Interviewer: What surface does this nanobody cover on its target, an S-protein homolog from Brassicales?

Designer: A face of beta strands and an adjoining loop, where hydrophobic side chains lie among polar and charged ones.

Interviewer: The target sequence is: SILLLRRFNVEISNGLEGNKILQVTCSEKGVSTGVQFLDFNSSFLVKFRIYPKTLIWCNLWKGPNCVHHVKFNAFVGNEKFIHDVCGSRKPDVCFWQAREDGVYVRNNPTGAFKFMYKWDIN

The starting nanobody is: QVQLQESGGGLVQPGGSLRLSCAASGTDFGLLSAGWYRQAPGKERELVASILSFGITNYAESVEGRFTISRDNVKNTLYLQMNSLKPEDTAMYYCRDGYTQSWGQGTQVTVSS

Computed backbone of the complex, before any changes:
Amino acid sequence: SILLLRRFNVEISNGLEGNKILQVTCSEKGVSTGVQFLDFNSSFLVKFRIYPKTLIWCNLWKGPNCVHHVKFNAFVGNEKFIHDVCGSRKPDVCFWQAREDGVYVRNNPTGAFKFMYKWDIN
Amino acid sequence: QVQLQESGGGLVQPGGSLRLSCAASGTDFGLLSAGWYRQAPGKERELVASILSFGITNYAESVEGRFTISRDNVKNTLYLQMNSLKPEDTAMYYCRDGYTQSWGQGTQVTVSS
């Protein structure tokens, strides 16, 4: 595959206003990135090479006592996911942004953000 | 694994300018996402400016219009151009890499009153 072993990135950005902290954990094959605490307007990068069956999932928490949560597939290692979610493989980033109403992904060719997931209550 | 070296701090008069640099080594991926933070004595470290993928930049309200963040991905270097400096900008300035979440050792900026 033309994707095999290519470098790629998942970026999780904190778009929560009011100096709110975003808590992030991402995992691949059961290996966790650990807990990251992101200031407003900062981001966290997961850097990897694409393999068959690459799957990166992330958990995000916001709000007092981390009451709001979402878990989602931040990257799936195939052309369909890249096209449908990230929009294109160049640049080699799937850019996600946490907002007050949910989690958005940036379309690489257009720069437009698409609502993807609603926050759940823990 | 990532080493960050800040430079460019110093003593400057109010209204003056400084340009901070943060050189990164030990990474294959460069500074795709990064930020500048500052910490004044007795205060918590605060984000001053960030640059994210696609060149998206953000600034704290206290520095907007006066500071400019930029990066050179060929040189693996992050910059902070600081204009119209005020005594309130006096602090130790740190860069932070978005990939490793690593901190540099900092560079002191002192704006004399």

How do they meet?

Designer: Numbering each chain sequentially, the binder's CDR3 lies along the target strand from S43 to K47, which CDR1 also touches. CDR2 covers target E11 and F95, and the framework reaches target D39 and N41. All structures and outcomes here are computed rather than measured, with effects judged by comparing predicted interfaces.

Interviewer: Does the design with L52G and Y99L hold the target more tightly?

Designer: Seemingly not; its predicted grip loosens greatly, with no reliable pose. Binder L52 in CDR2 rests on target F95, and Y99 in CDR3 on target L45 and K47. Both mutations remove packing surface, so either could be responsible. The start remains the incumbent, the best design so far, on which the next is built.

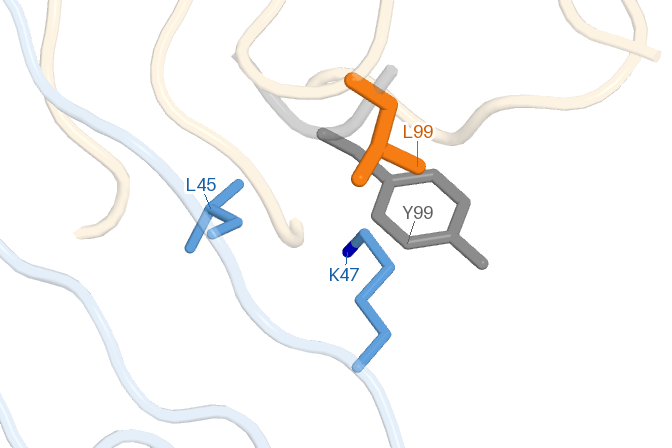
Y99L overlaid on the earlier pose near target L45 and K47, with the old side chain gray, the new orange and target residues blue. Throughout, dashed lines are the polar contacts of just the one model drawn; the description keeps to bonds found in a majority of the models.

Interviewer: Is the S53H design a stronger binder?

Designer: No, it is predicted to be far weaker. Binder S53 in CDR2 hydrogen-bonds to target E11. Histidine yields no convincing pose, perhaps because its ring cannot fit where the small hydroxyl does.

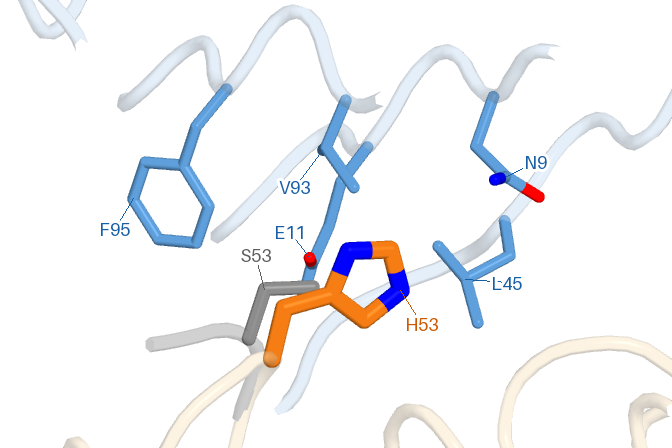
S53H overlaid on the earlier pose, near target E11, V93 and F95.

Interviewer: Is S33L good or bad news for binding?

Designer: Very bad news, as modelled. Binder S33 in CDR1 hydrogen-bonds to target S43 and touches target L45. Leucine adds bulk and removes the hydroxyl, which may explain why its placement is uncertain.

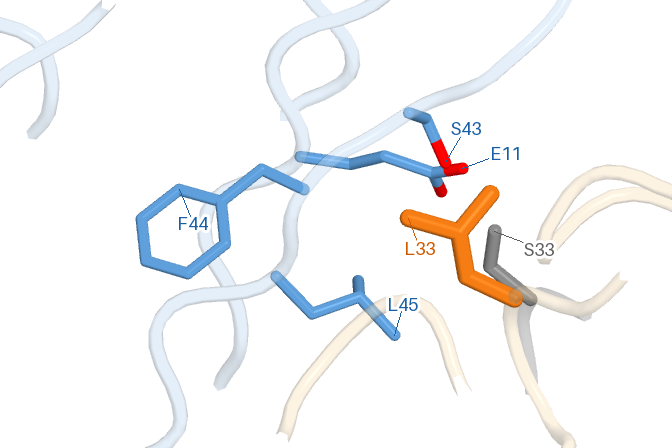
S33L overlaid on the earlier pose, near target S43 and L45.

Interviewer: What's the effect of G30Y with S33H?

Designer: Negative, strongly so in the prediction. Binder G30 only grazes target K47, while S33 bonds to target S43. Two new rings may crowd CDR1, but there is no dependable pose to confirm it.

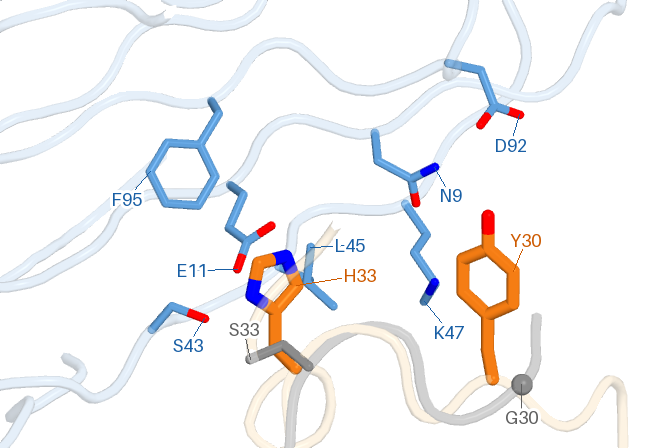
G30Y and S33H overlaid on the earlier pose, near target S43, L45 and K47.

Interviewer: Do S33I and L52A tighten the hold?

Designer: Seemingly not; the modelled hold is much looser and the pose unresolved. Isoleucine cannot make serine's bond to target S43, and alanine has less reach toward target F95. Either loss could matter.

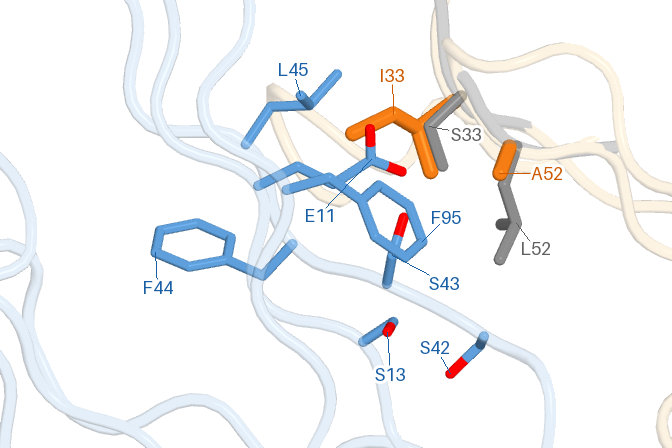
S33I and L52A overlaid on the earlier pose, near target S43, L45 and F95.

Interviewer: Does F29K make a stronger binder?

Designer: No, a far weaker one is predicted, without a settled pose. Binder F29 in CDR1 lies against target R7 and K47, both positive, so they plausibly repel a lysine.

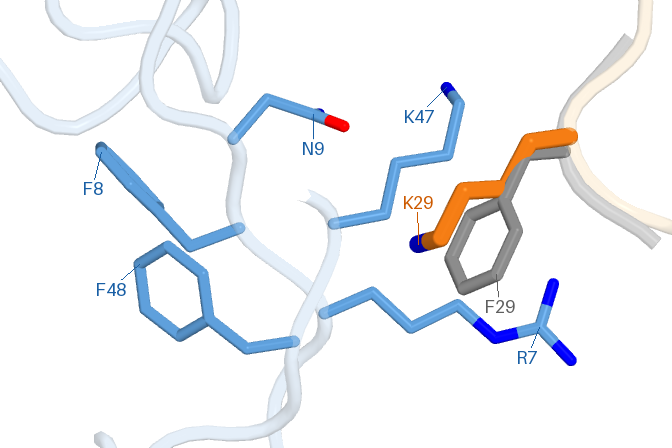
F29K overlaid on the earlier pose, near target R7 and K47.

Interviewer: Is S50N with Y99L good or bad news?

Designer: Very bad news for predicted binding. Binder S50 in CDR2 bonds to the backbone of target N41, and Y99 covers target L45 and K47. Asparagine may upset that bond's spacing, and leucine lacks the flat ring, though the new contacts are uncertain.

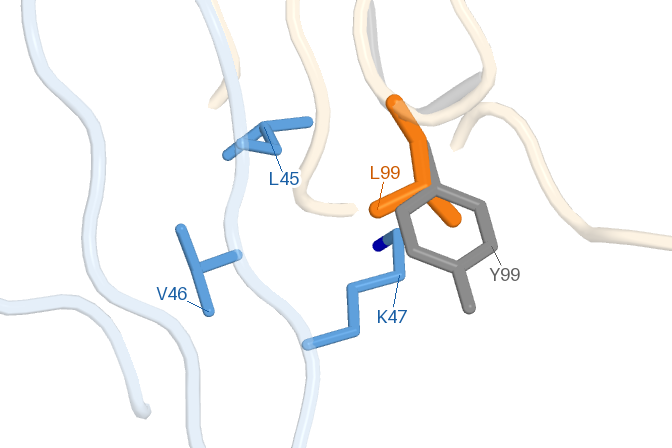
Y99L overlaid on the earlier pose, near target L45, V46 and K47.

Interviewer: What does S53A do to binding?

Designer: Negative, by a large computed margin, with no trustworthy pose. Alanine adds no bulk and simply removes the hydroxyl that bonds to target E11, suggesting that the bond itself matters.

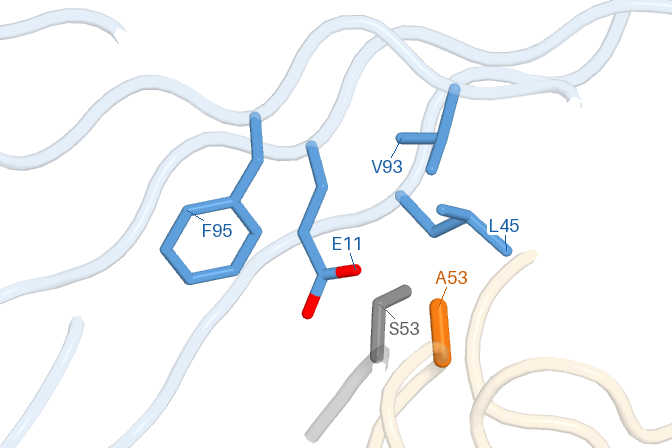
S53A near target E11, V93 and F95.

Interviewer: Does the design with L52I and F54R grip more tightly?

Designer: Seemingly not; its expected grip is far looser. Binder L52 meets target F95, and F54 in CDR2 nestles among target P91, V93, F95 and R106. No clear pose emerges afterward. Isoleucine's branching may fit poorly, or target R106 may repel the arginine.

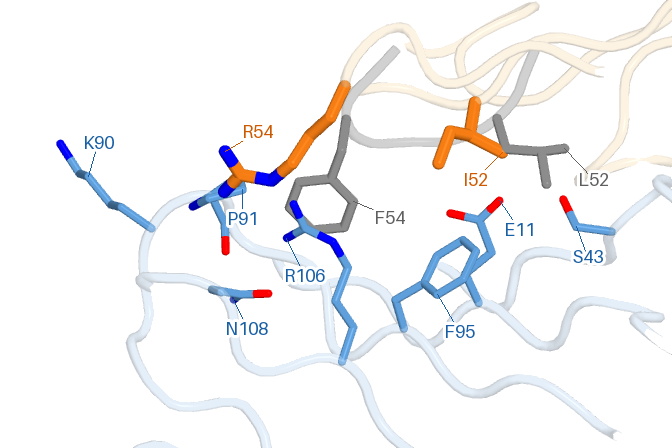
L52I and F54R overlaid on the earlier pose, near target P91, F95 and R106.

Interviewer: Is the binder stronger with S33R and Y99Q?

Designer: No, it is modelled as much weaker and cannot be placed reliably. A long, charged side chain replaces the serine beside target S43, and a polar amide replaces the ring over target L45. Both are plausible misfits.

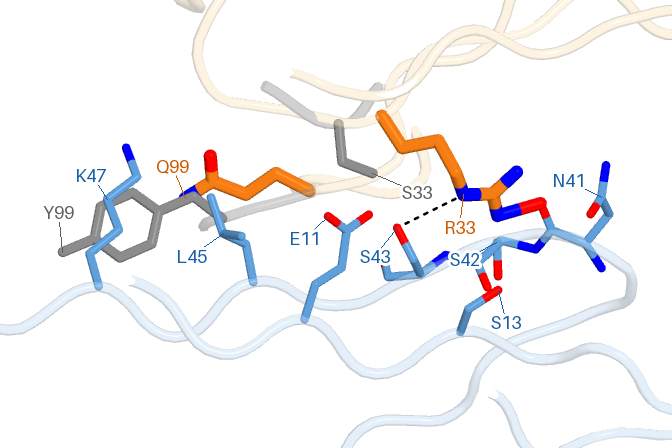
S33R and Y99Q near target S43, L45 and K47.

Interviewer: Is G35S good or bad news?

Designer: Good news for predicted binding. Binder G35 in CDR1 has no consistent target contact, and serine just brushes target S42. So light a touch hardly explains the gain, though serine might steady the local backbone. This design becomes the incumbent.

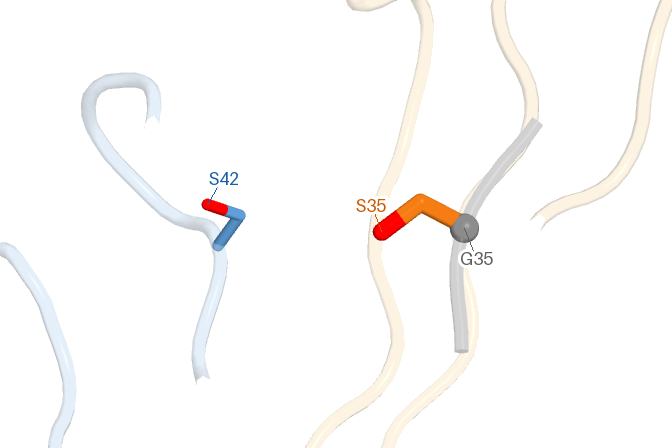
G35S near target S42.

Interviewer: What's the effect of F29D with F54Y?

Designer: Positive, as computed. In the incumbent, binder F29 no longer has a steady contact, whereas aspartate forms a salt bridge with target K47. Binder Y54 keeps target F95 and R106 but lets go of P91, V93 and N108.

Elsewhere, binder D28 gains a salt bridge to target R7, and the S53 backbone bonds to target E11. Binder L52 loses contact with target S43, and binder S53 and I56 with target F95. Charge pairing may outweigh the lost packing, but neither mutation is tested alone. Both join G35S in the incumbent.

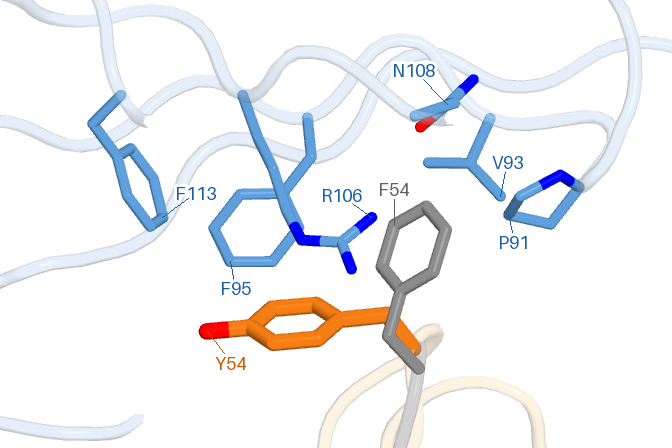
F54Y near target V93, F95 and R106.

Interviewer: Do L32F and Y54W give a tighter hold?

Designer: Seemingly not; the predicted hold slackens greatly. Binder L32 in CDR1 leans on target L45, but phenylalanine finds no steady partner. Binder S33 also leaves target L45, gaining a bond to target E11. Tryptophan keeps target F95 and R106 and adds V93. Losing the L45 contacts may be the cost, though either mutation could contribute.

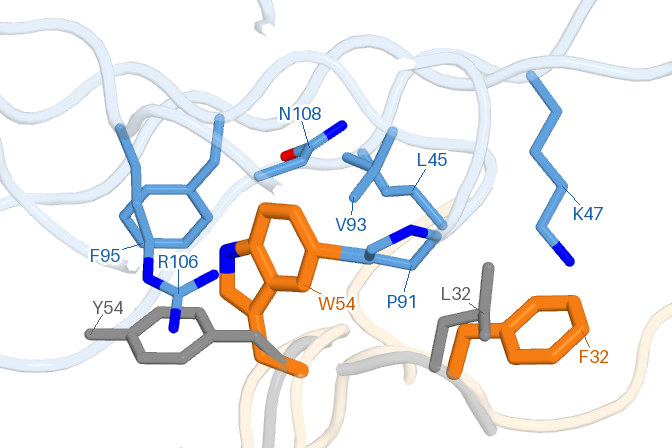
L32F and Y54W near target L45, V93, F95 and R106.

Interviewer: Is the L52F design a stronger binder?

Designer: No, it is expected to be far weaker. Phenylalanine keeps target F95 and adds target E11 and S43, but binder D29 loses its salt bridge and S53 its contact with target V93. The larger ring seems to gain local contacts at the expense of others.

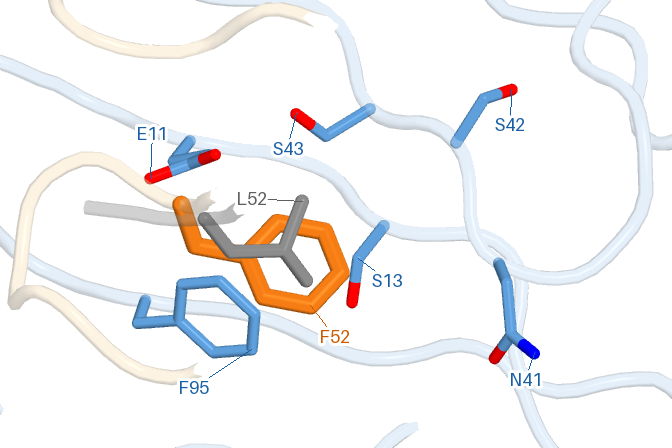
L52F near target E11, S43 and F95.

Interviewer: Is Y99I good or bad news?

Designer: Very bad news, in the prediction. Tyrosine spans target L45 and K47; isoleucine meets target S43 and L45, and the binder shifts. New contacts form, including binder L47 with target F40, but binder D28 loses its salt bridge and S33 trades target S43 and L45 for the N41 backbone. The ring may keep the interface aligned.

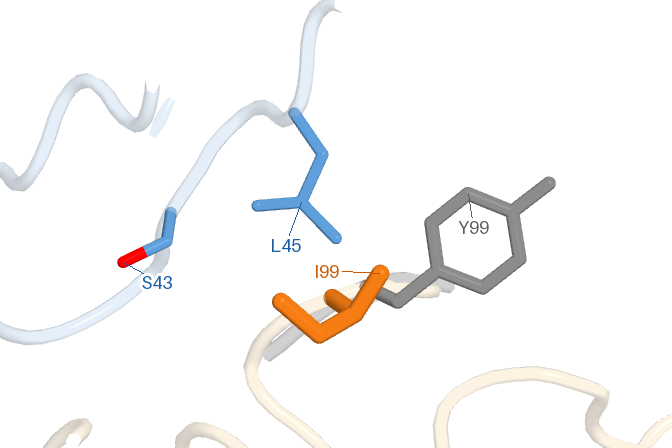
Y99I near target S43 and L45, with the old binder overlaid on the new pose.

Interviewer: What's the effect of S33L with S50L?

Designer: Negative, heavily so as modelled, with no credible pose. Leucines cannot replace the serines' bonds to target S43 and the N41 backbone. S33L already fares badly alone in the starting design, so the share of S50L is unclear.

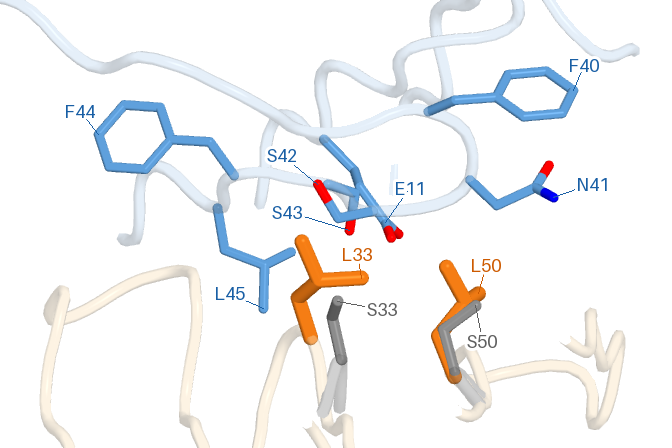
S33L and S50L overlaid on the earlier pose, near target N41, S43 and L45.

Interviewer: Do S53R and G98A tighten the grip?

Designer: Seemingly not; the computed grip is much looser and the placement doubtful. Binder S53 bonds to target E11, and G98 in CDR3 pairs backbone to backbone with target L45. Arginine may be too long despite its complementary charge, or alanine's methyl may disturb the backbone pairing.

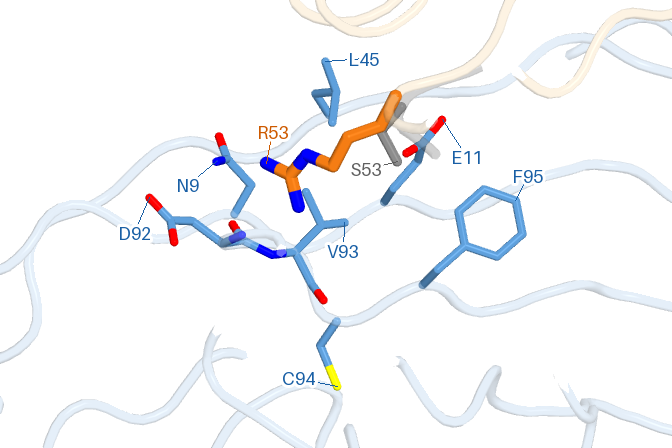
S53R overlaid on the earlier pose, near target E11, V93 and F95.

Interviewer: Does S50Q make a stronger binder?

Designer: No, predicted binding is far weaker, with no firm pose. Glutamine can hydrogen-bond, but is probably too long for the gap where serine meets the backbone of target N41.

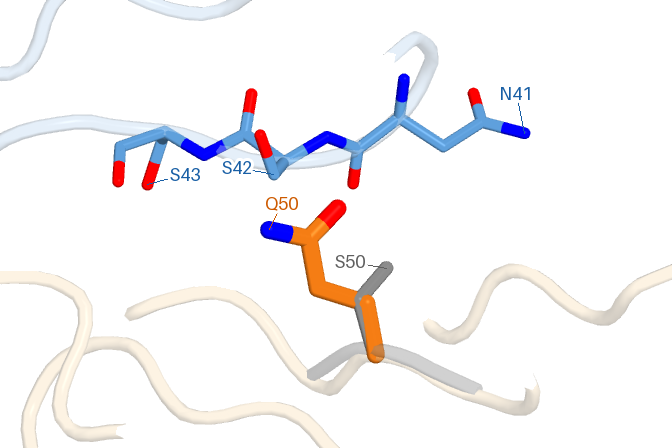
S50Q overlaid on the earlier pose, near target N41, S42 and S43.

Interviewer: Which design is best overall?

Designer: The one carrying F29D, G35S and F54Y, which is predicted to bind far better than the start, with a confidently modelled interface. Its sequence is: QVQLQESGGGLVQPGGSLRLSCAASGTDDGLLSASWYRQAPGKERELVASILSYGITNYAESVEGRFTISRDNVKNTLYLQMNSLKPEDTAMYYCRDGYTQSWGQGTQVTVSS

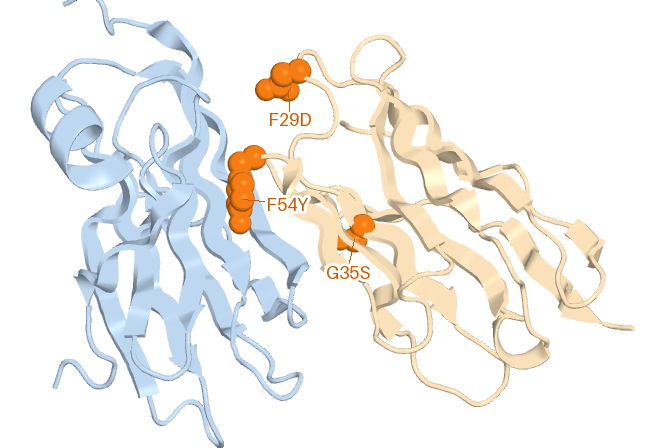
The final complex, with the target pale blue, the binder pale orange and the mutated side chains as orange spheres.

Interviewer: What does this target want from a binder?

Designer: The predictions favor small hydrogen-bonding serines at binder positions 33, 50 and 53, facing target S43, N41 and E11 respectively, plus serine at 35. Around them, they favor closely fitted packing: binder L32 on target L45, L52 on target F95, Y54 on target F95 and R106, and Y99 across target L45 and K47, with G98 pairing to the target backbone. Acidic binder residues at 28 and 29 appear to suit target R7 and K47, although F29D shares its credit with F54Y.

They disfavor positive charge at binder position 29, bulk or a missing hydroxyl at 33, 50 and 53, a large ring at 52, and loss of the aromatic ring at 99.